The starting design was a nanobody modelled against the BppU N-terminal domain-containing protein from Halorubrum, with its CDR3 lying along one of the target's strands. Every structure and binding effect here was a model prediction, and experiments might disagree.

Target, possibly a single domain of the protein: MAVELTNTDDQARTFHLALETESGMLDWQSHRTDAGVTERVTITPSGDASPVALHGSVEEFAGSVNILGVDDLDEDYCLRFNFWYEHPADERPQLAQVTDIEC

Starting nanobody: QVQLQESGGGLVQTGGSLRLSCKASGRTSSIIAMAWSRQAPGKQREFVASIIVFIGETYYSGSVKGRFTVSRDNAKETVYLQMNDLKPEDSAVYYCAAQTEFGRVTSLESYDYWGRGTQVTVSS

Here is the predicted structure of the unmutated complex.
Amino acid sequence: MAVELTNTDDQARTFHLALETESGMLDWQSHRTDAGVTERVTITPSGDASPVALHGSVEEFAGSVNILGVDDLDEDYCLRFNFWYEHPADERPQLAQVTDIEC
Amino acid sequence: QVQLQESGGGLVQTGGSLRLSCKASGRTSSIIAMAWSRQAPGKQREFVASIIVFIGETYYSGSVKGRFTVSRDNAKETVYLQMNDLKPEDSAVYYCAAQTEFGRVTSLESYDYWGRGTQVTVSS
Repeated sequence: MAVELTNTDDQARTFHLALETESGMLDWQSHRTDAGVTERVTITPSGDASPVALHGSVEEFAGSVNILGVDDLDEDYCLRFNFWYEHPADERPQLAQVTDIEC
Repeated sequence: QVQLQESGGGLVQTGGSLRLSCKASGRTSSIIAMAWSRQAPGKQREFVASIIVFIGETYYSGSVKGRFTVSRDNAKETVYLQMNDLKPEDSAVYYCAAQTEFGRVTSLESYDYWGRGTQVTVSS
């Protein structure tokens, strides 16, 4: 599964991510993203455990998003997420699943 | 559904200490952050302290920094507020809160579940 980290701030920011599966939480990952940079990170679930939620934090913001589209047995899983840390004037980071099913 | 129950409030002398507890139940795996707030009579509810559950990072209001400590036990179901060097202006109803949606962990608007509160009274 892929997460695009977008830092629109004027300082480098560290994004924290963890995948939750049916069998529990995977280890947290930390990714330092430079000012004004978008980077793509990959989270690989271990074993066959189905993804349930993606958890994230950046600075004093934290949250999670429930993962959709995992239970379709007839399709390949294509799980993509945006994690967006916005300029202070916009103030609210976003963590959301991309609903486009094309990989 | 998350339910929160505070305990540990009471009467204490100026300079004393109290430890508040907040036990979470229900869908506790959805909790991203937990916070303490307080409200004194005639005042608005104010942020006191918060902890991001999974990474353990803590945040404090300026009025309590250095005196109060928020922590979480190994069971990850209970959050504590250790209050040291208590002052009469710390007297309030203290509320536990949980955040399950993305938001600023120092903003009370980010918290969607709230406990009933526990009274702390600091006498001079």

Numbering runs sequentially along each chain, with no antibody scheme. In CDR3, G103 and V105 made backbone hydrogen bonds with the target's A62 and E60, R104 and T106 engaged that same glutamate, and F102 lay against target F61, F83 and P93. CDR2's F54 and I55 covered a patch around target W28, while CDR1's I32 rested on target A62 and G63. Each variant was compared with the incumbent, the best design up to that point.

T106R, in CDR3, was predicted to bind more weakly. Threonine had hydrogen-bonded to target E60, and with arginine the nanobody had no reliable placement. A positive charge beside glutamate looks attractive, but this side chain may have been too long for the spot.

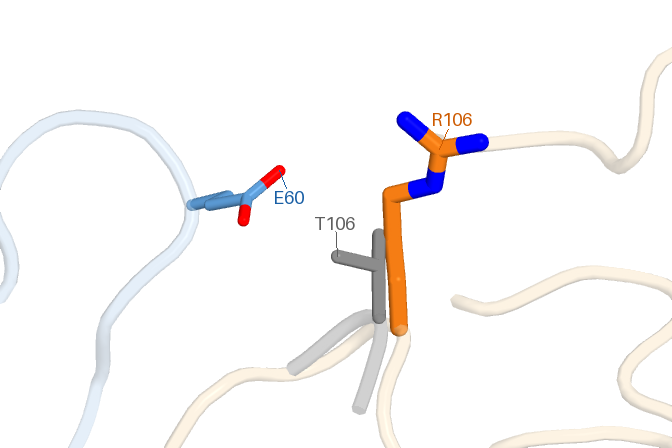
T106R near target E60, with the old side chain gray, the new one orange and target residues blue. These views use one predicted model apiece and draw its polar contacts as dashes; some don't hold up in repeat predictions, and the text doesn't count them.

With G103F, predicted binding was weaker, and the pose became uncertain. Glycine had paired its backbone with target A62, an approach that probably left little room for a side chain.

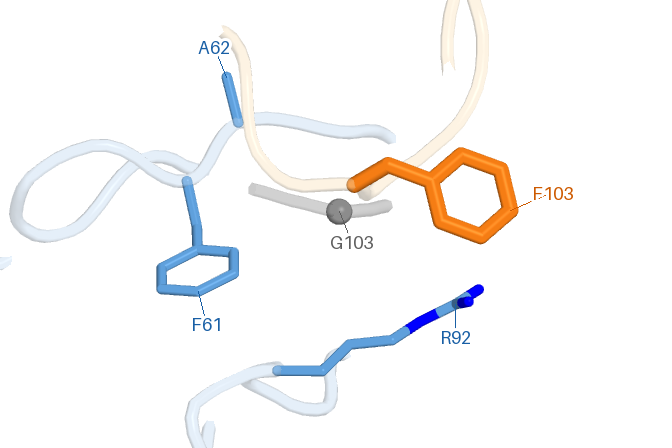
G103F beside target F61, A62 and R92.

I52W, in CDR2, was also expected to bind more weakly. Isoleucine had rested against target A62, whereas the tryptophan version could not be placed with confidence. The large ring may have crowded the site.

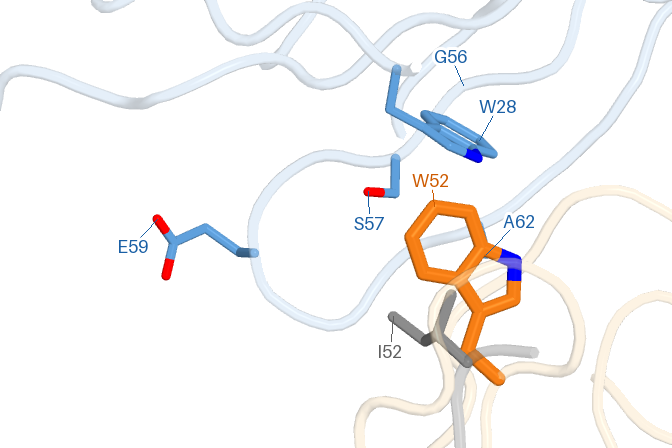
I52W among target W28, G56, S57, E59 and A62.

S29T+I52L left predicted binding about the same. In CDR1, T29 hydrogen-bonded to target E20, where serine had held no steady contact. L52 only grazed target S57 and A62, however, and the binder's T106 lost its bond to target E60. Gains and losses may have cancelled, and the starting design stayed.

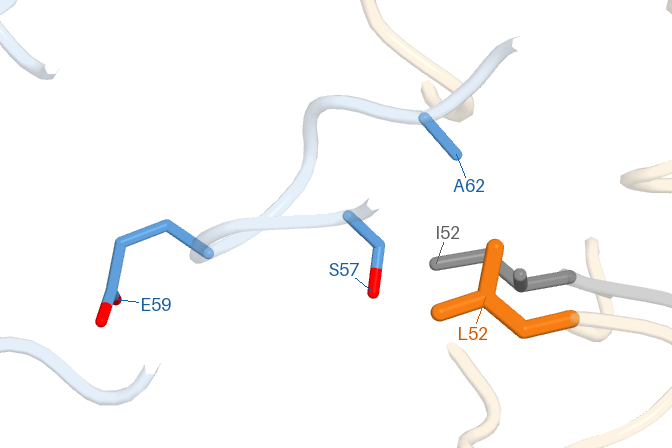
I52L near target S57, E59 and A62.

I32H+S110E was predicted to bind far more tightly and became the incumbent. In CDR3, E110 formed a salt bridge with target R92, where serine had made no lasting contact. H32 still touched target G63 but lacked isoleucine's contact with A62. The charge pair was the visible gain, though this variant could not separate the two edits.

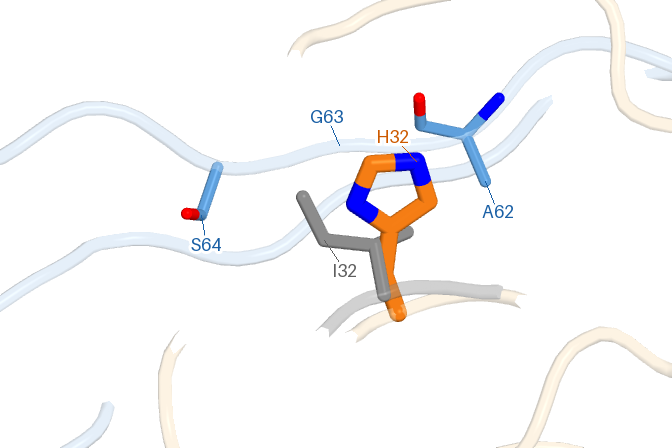
I32H beside target A62, G63 and S64.

For G103D, the prediction was weaker binding. Aspartate kept the backbone bond to target A62 and added a salt bridge to target R92, so the contacts did not explain the loss. As with phenylalanine, the loop may have needed glycine's small size or backbone freedom.

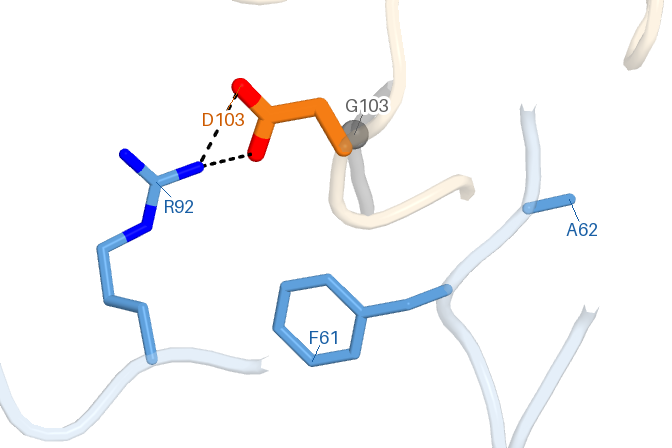
G103D with target F61, A62 and R92.

H32F+T106Y was predicted to bind far more weakly. Aromatic rings replaced both the histidine on target G63 and the threonine bonded to target E60, and no dependable pose emerged. Either edit could have been responsible.

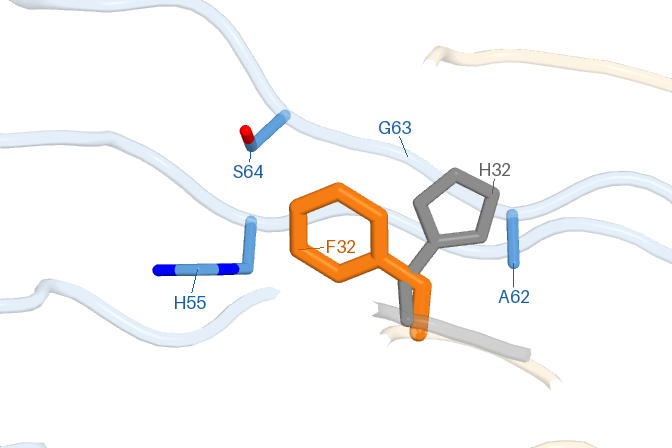
H32F near target H55, A62, G63 and S64.

Much weaker binding was also predicted for I52T+Y59R, both in CDR2. The smaller T52 lost touch with target A62. R59 still lay against target E60, but it lost tyrosine's hydrogen bond to the backbone of target E59 and formed no salt bridge with either acid. The binder's T106 lost its bond to target E60 too.

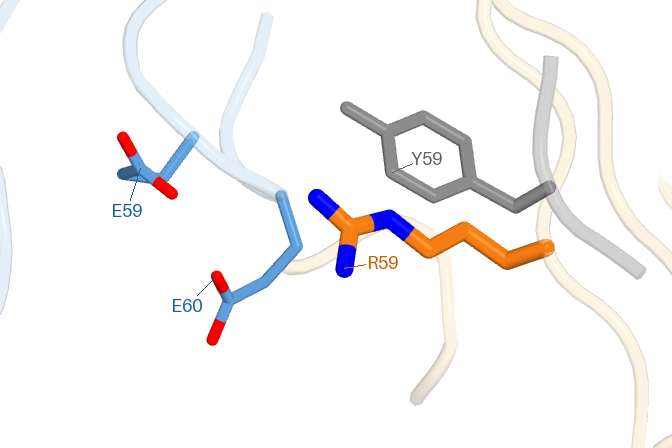
Y59R beside target E59 and E60.

H32Y+F54W came out far weaker in predicted binding. Histidine had touched target G63, and phenylalanine had covered target M25 and W28. With both rings enlarged, the placement was unreliable, so crowding was plausible but could not be pinned on either site.

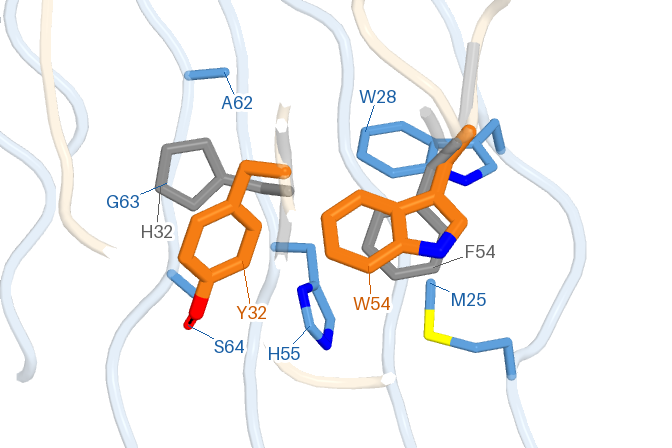
H32Y+F54W with target M25, W28, H55, A62, G63 and S64.

S29V+Q99M was predicted to bind more tightly, and both edits were carried forward. In CDR3, M99 settled against target A62, which glutamine had only brushed in the incumbent, and the binder's F102 gained a backbone hydrogen bond to target R92. Methionine plausibly suited alanine's methyl group better than an amide did. V29, like serine, had no steady contact, though an indirect contribution remained possible.

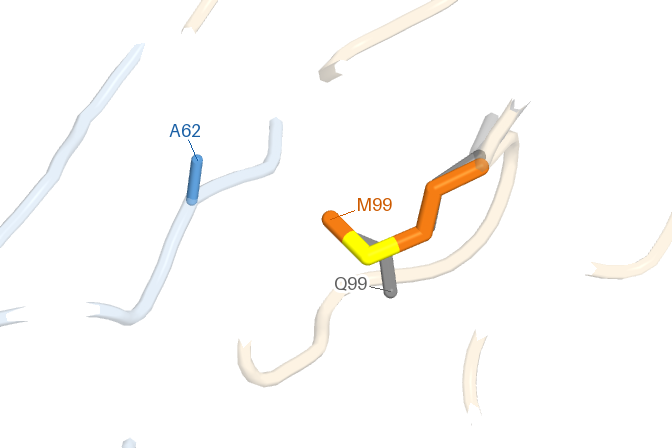
Q99M next to target A62.

Y59Q+R104Q weakened predicted binding. Q59 lost the bond to target E59's backbone and scarcely reached target E60. Q104 stayed against target F61 but, being neutral, gave up the salt bridge to E60. Both edits thus removed a polar link to the target's acidic loop.

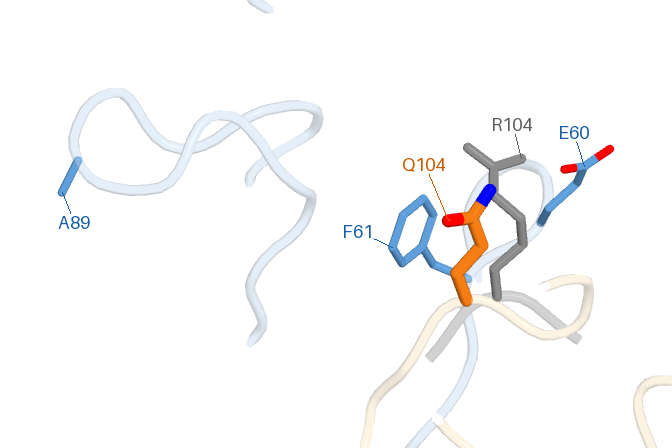
R104Q near target E60, F61 and A89.

R104Y alone was expected to bind far more weakly. Tyrosine touched target E60, F61 and P93, but the salt bridge was gone. The binder's F102 also lost target P93, and its E57 lost a hydrogen bond to target H16. Taken with the glutamine variant, this suggested that extra surface contact could not replace the positive charge.

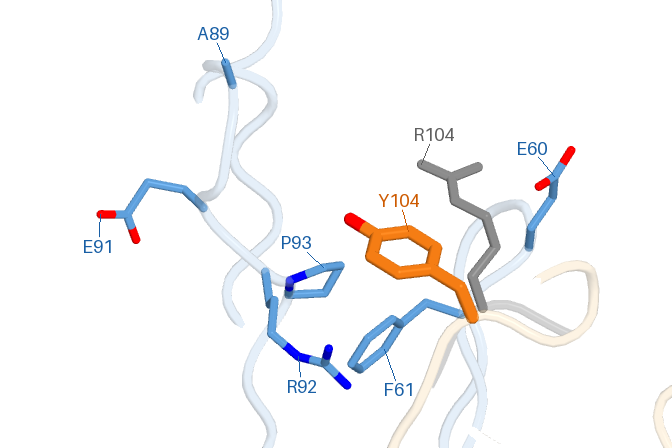
R104Y among target E60, F61, A89, E91, R92 and P93.

With M99L+G103F, predicted binding was much weaker, and the pose was left unresolved. Both original residues had contacted target A62, methionine by packing and glycine through its backbone. G103F had already been unfavorable alone, so little could be concluded about leucine.

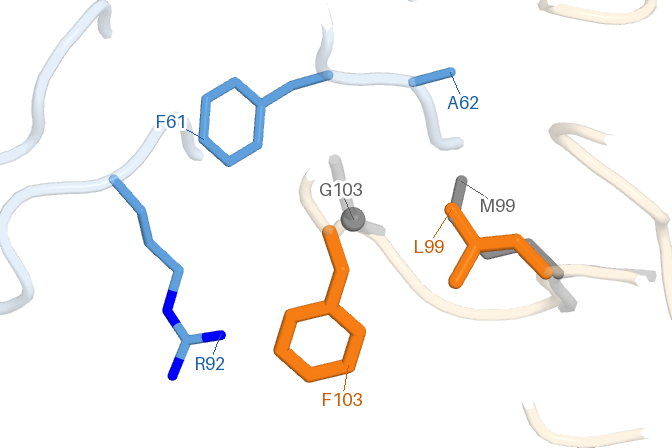
G103F+M99L with target F61, A62 and R92.

I55P, in CDR2, was predicted to bind more tightly and took over as the incumbent. Proline kept isoleucine's contact with target H16 but lost target W28, while the neighbouring F54 gained a backbone hydrogen bond to target S57. Proline restricts the backbone and may have held the loop in a shape suited to that bond. The gain came even though the binder's E57 and F102 lost hydrogen bonds to target H16 and R92, respectively.

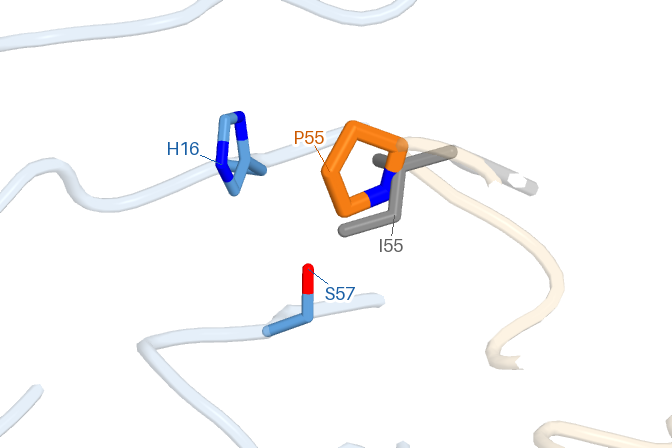
I55P near target H16 and S57, with the old binder laid onto the new pose.

F102M+E110S made little difference to predicted binding, and the incumbent stood. Methionine kept target F61, G63 and L95 and added V65, but lost A62, F83 and P93. S110 gave up the salt bridge to target R92. Either that bridge mattered less than it had appeared to, or methionine made up for it.

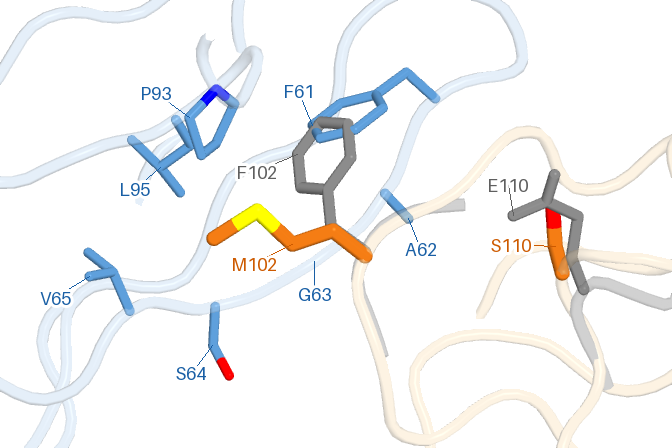
F102M+E110S with target F61, A62, G63, S64, V65, P93 and L95.

H32I, a return to the starting residue, was predicted to bind far more weakly. In this incumbent, histidine lay along target A62, G63 and S64 and hydrogen-bonded to the serine. Isoleucine, with no polar side-chain atoms, kept only A62 and G63. The binder's F54 also lost its bond to target S57, and M99 slipped off target A62. This single edit showed histidine's value and suggested it had contributed much of the gain from I32H+S110E.

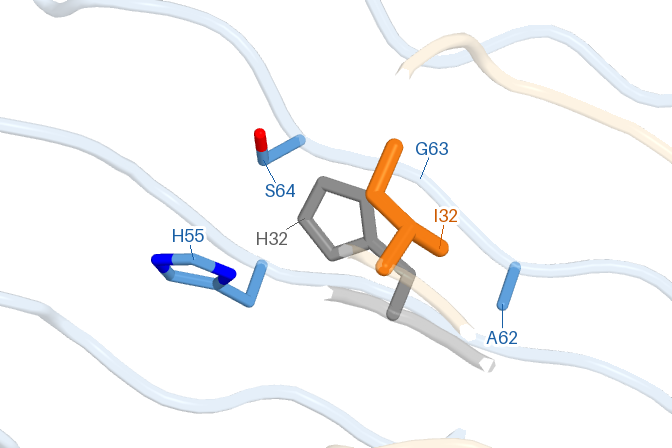
H32I beside target H55, A62, G63 and S64.

For P55L+M99A, the model gave much weaker binding. Leucine added target W28 to proline's contact with H16, but the binder's F54 lost target H16 and its bond to target S57, consistent with proline shaping that loop. A99 was apparently too short to reach target A62. The cost of each edit was not separated.

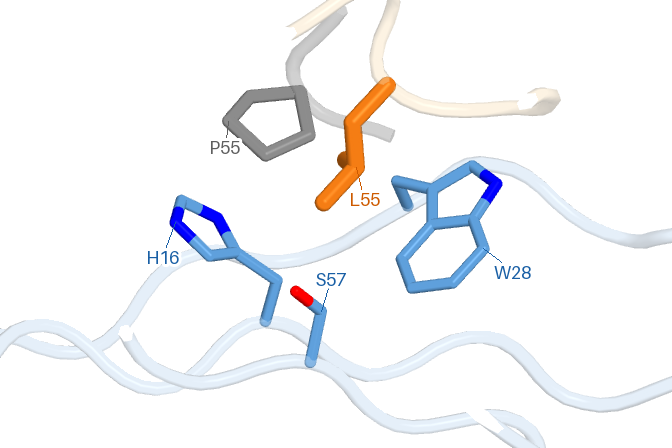
P55L near target H16, W28 and S57.

H32Y+I52S was predicted to bind far more weakly. Tyrosine kept histidine's contacts, including the hydrogen bond to target S64, and added target H55, while S52 lost isoleucine's hold on target A62. That lost packing was the visible defect, although tyrosine had appeared only in unfavorable pairs and could have shared the blame.

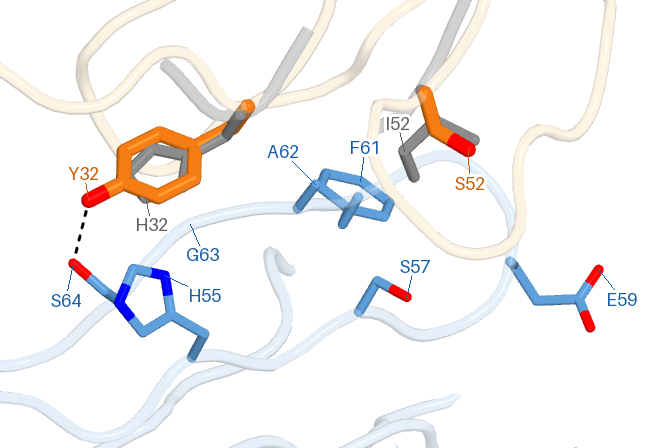
H32Y+I52S among target H55, S57, E59, F61, A62, G63 and S64.

The best design overall carried S29V+I32H+I55P+Q99M+S110E. It had a confidently modelled interface and was predicted to bind far more tightly than the starting nanobody.

Final nanobody: QVQLQESGGGLVQTGGSLRLSCKASGRTVSIHAMAWSRQAPGKQREFVASIIVFPGETYYSGSVKGRFTVSRDNAKETVYLQMNDLKPEDSAVYYCAAMTEFGRVTSLEEYDYWGRGTQVTVSS

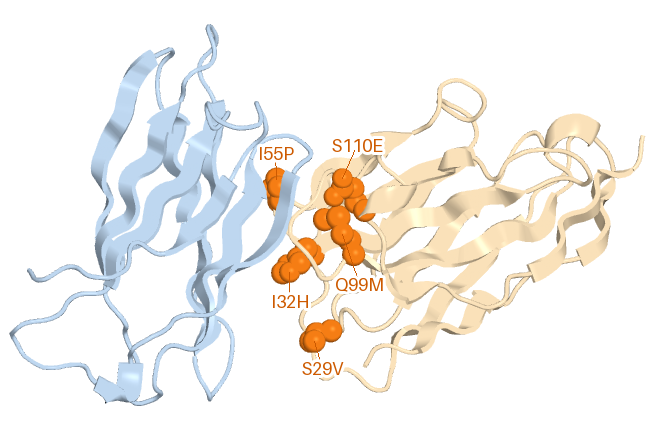
The final complex, with the target pale blue, the binder pale orange and side chains that differ from the start as orange spheres.

For this target, the predictions favored a binder built around the stretch from target E59 to S64. CDR3 paired with its backbone through G103 and V105, and glycine was preferred over both replacements tried at 103. Target E59 and E60 were best served by a positive R104, a small hydrogen-bonding T106 and Y59, though the tyrosine was only ever changed alongside another edit.

Around target A62, the favored binder residues were medium-sized and nonpolar, I52 and M99, with a polar ring, H32, reaching target S64. Proline was favored at binder position 55, beside an F54 that covered target H16 and W28. Position 102 held a large hydrophobic residue against target F61 and L95, either phenylalanine or possibly methionine. The case for E110 was less certain, and V29 had no demonstrated role.

The predictions argued against bulky residues at binder positions 52, 103 and 106, against losing the charge at 104, and against isoleucine at 32. Shrinking 52 or 99 also looked unfavorable, though only in paired edits. An added contact or salt bridge was not enough by itself to make predicted binding tighter.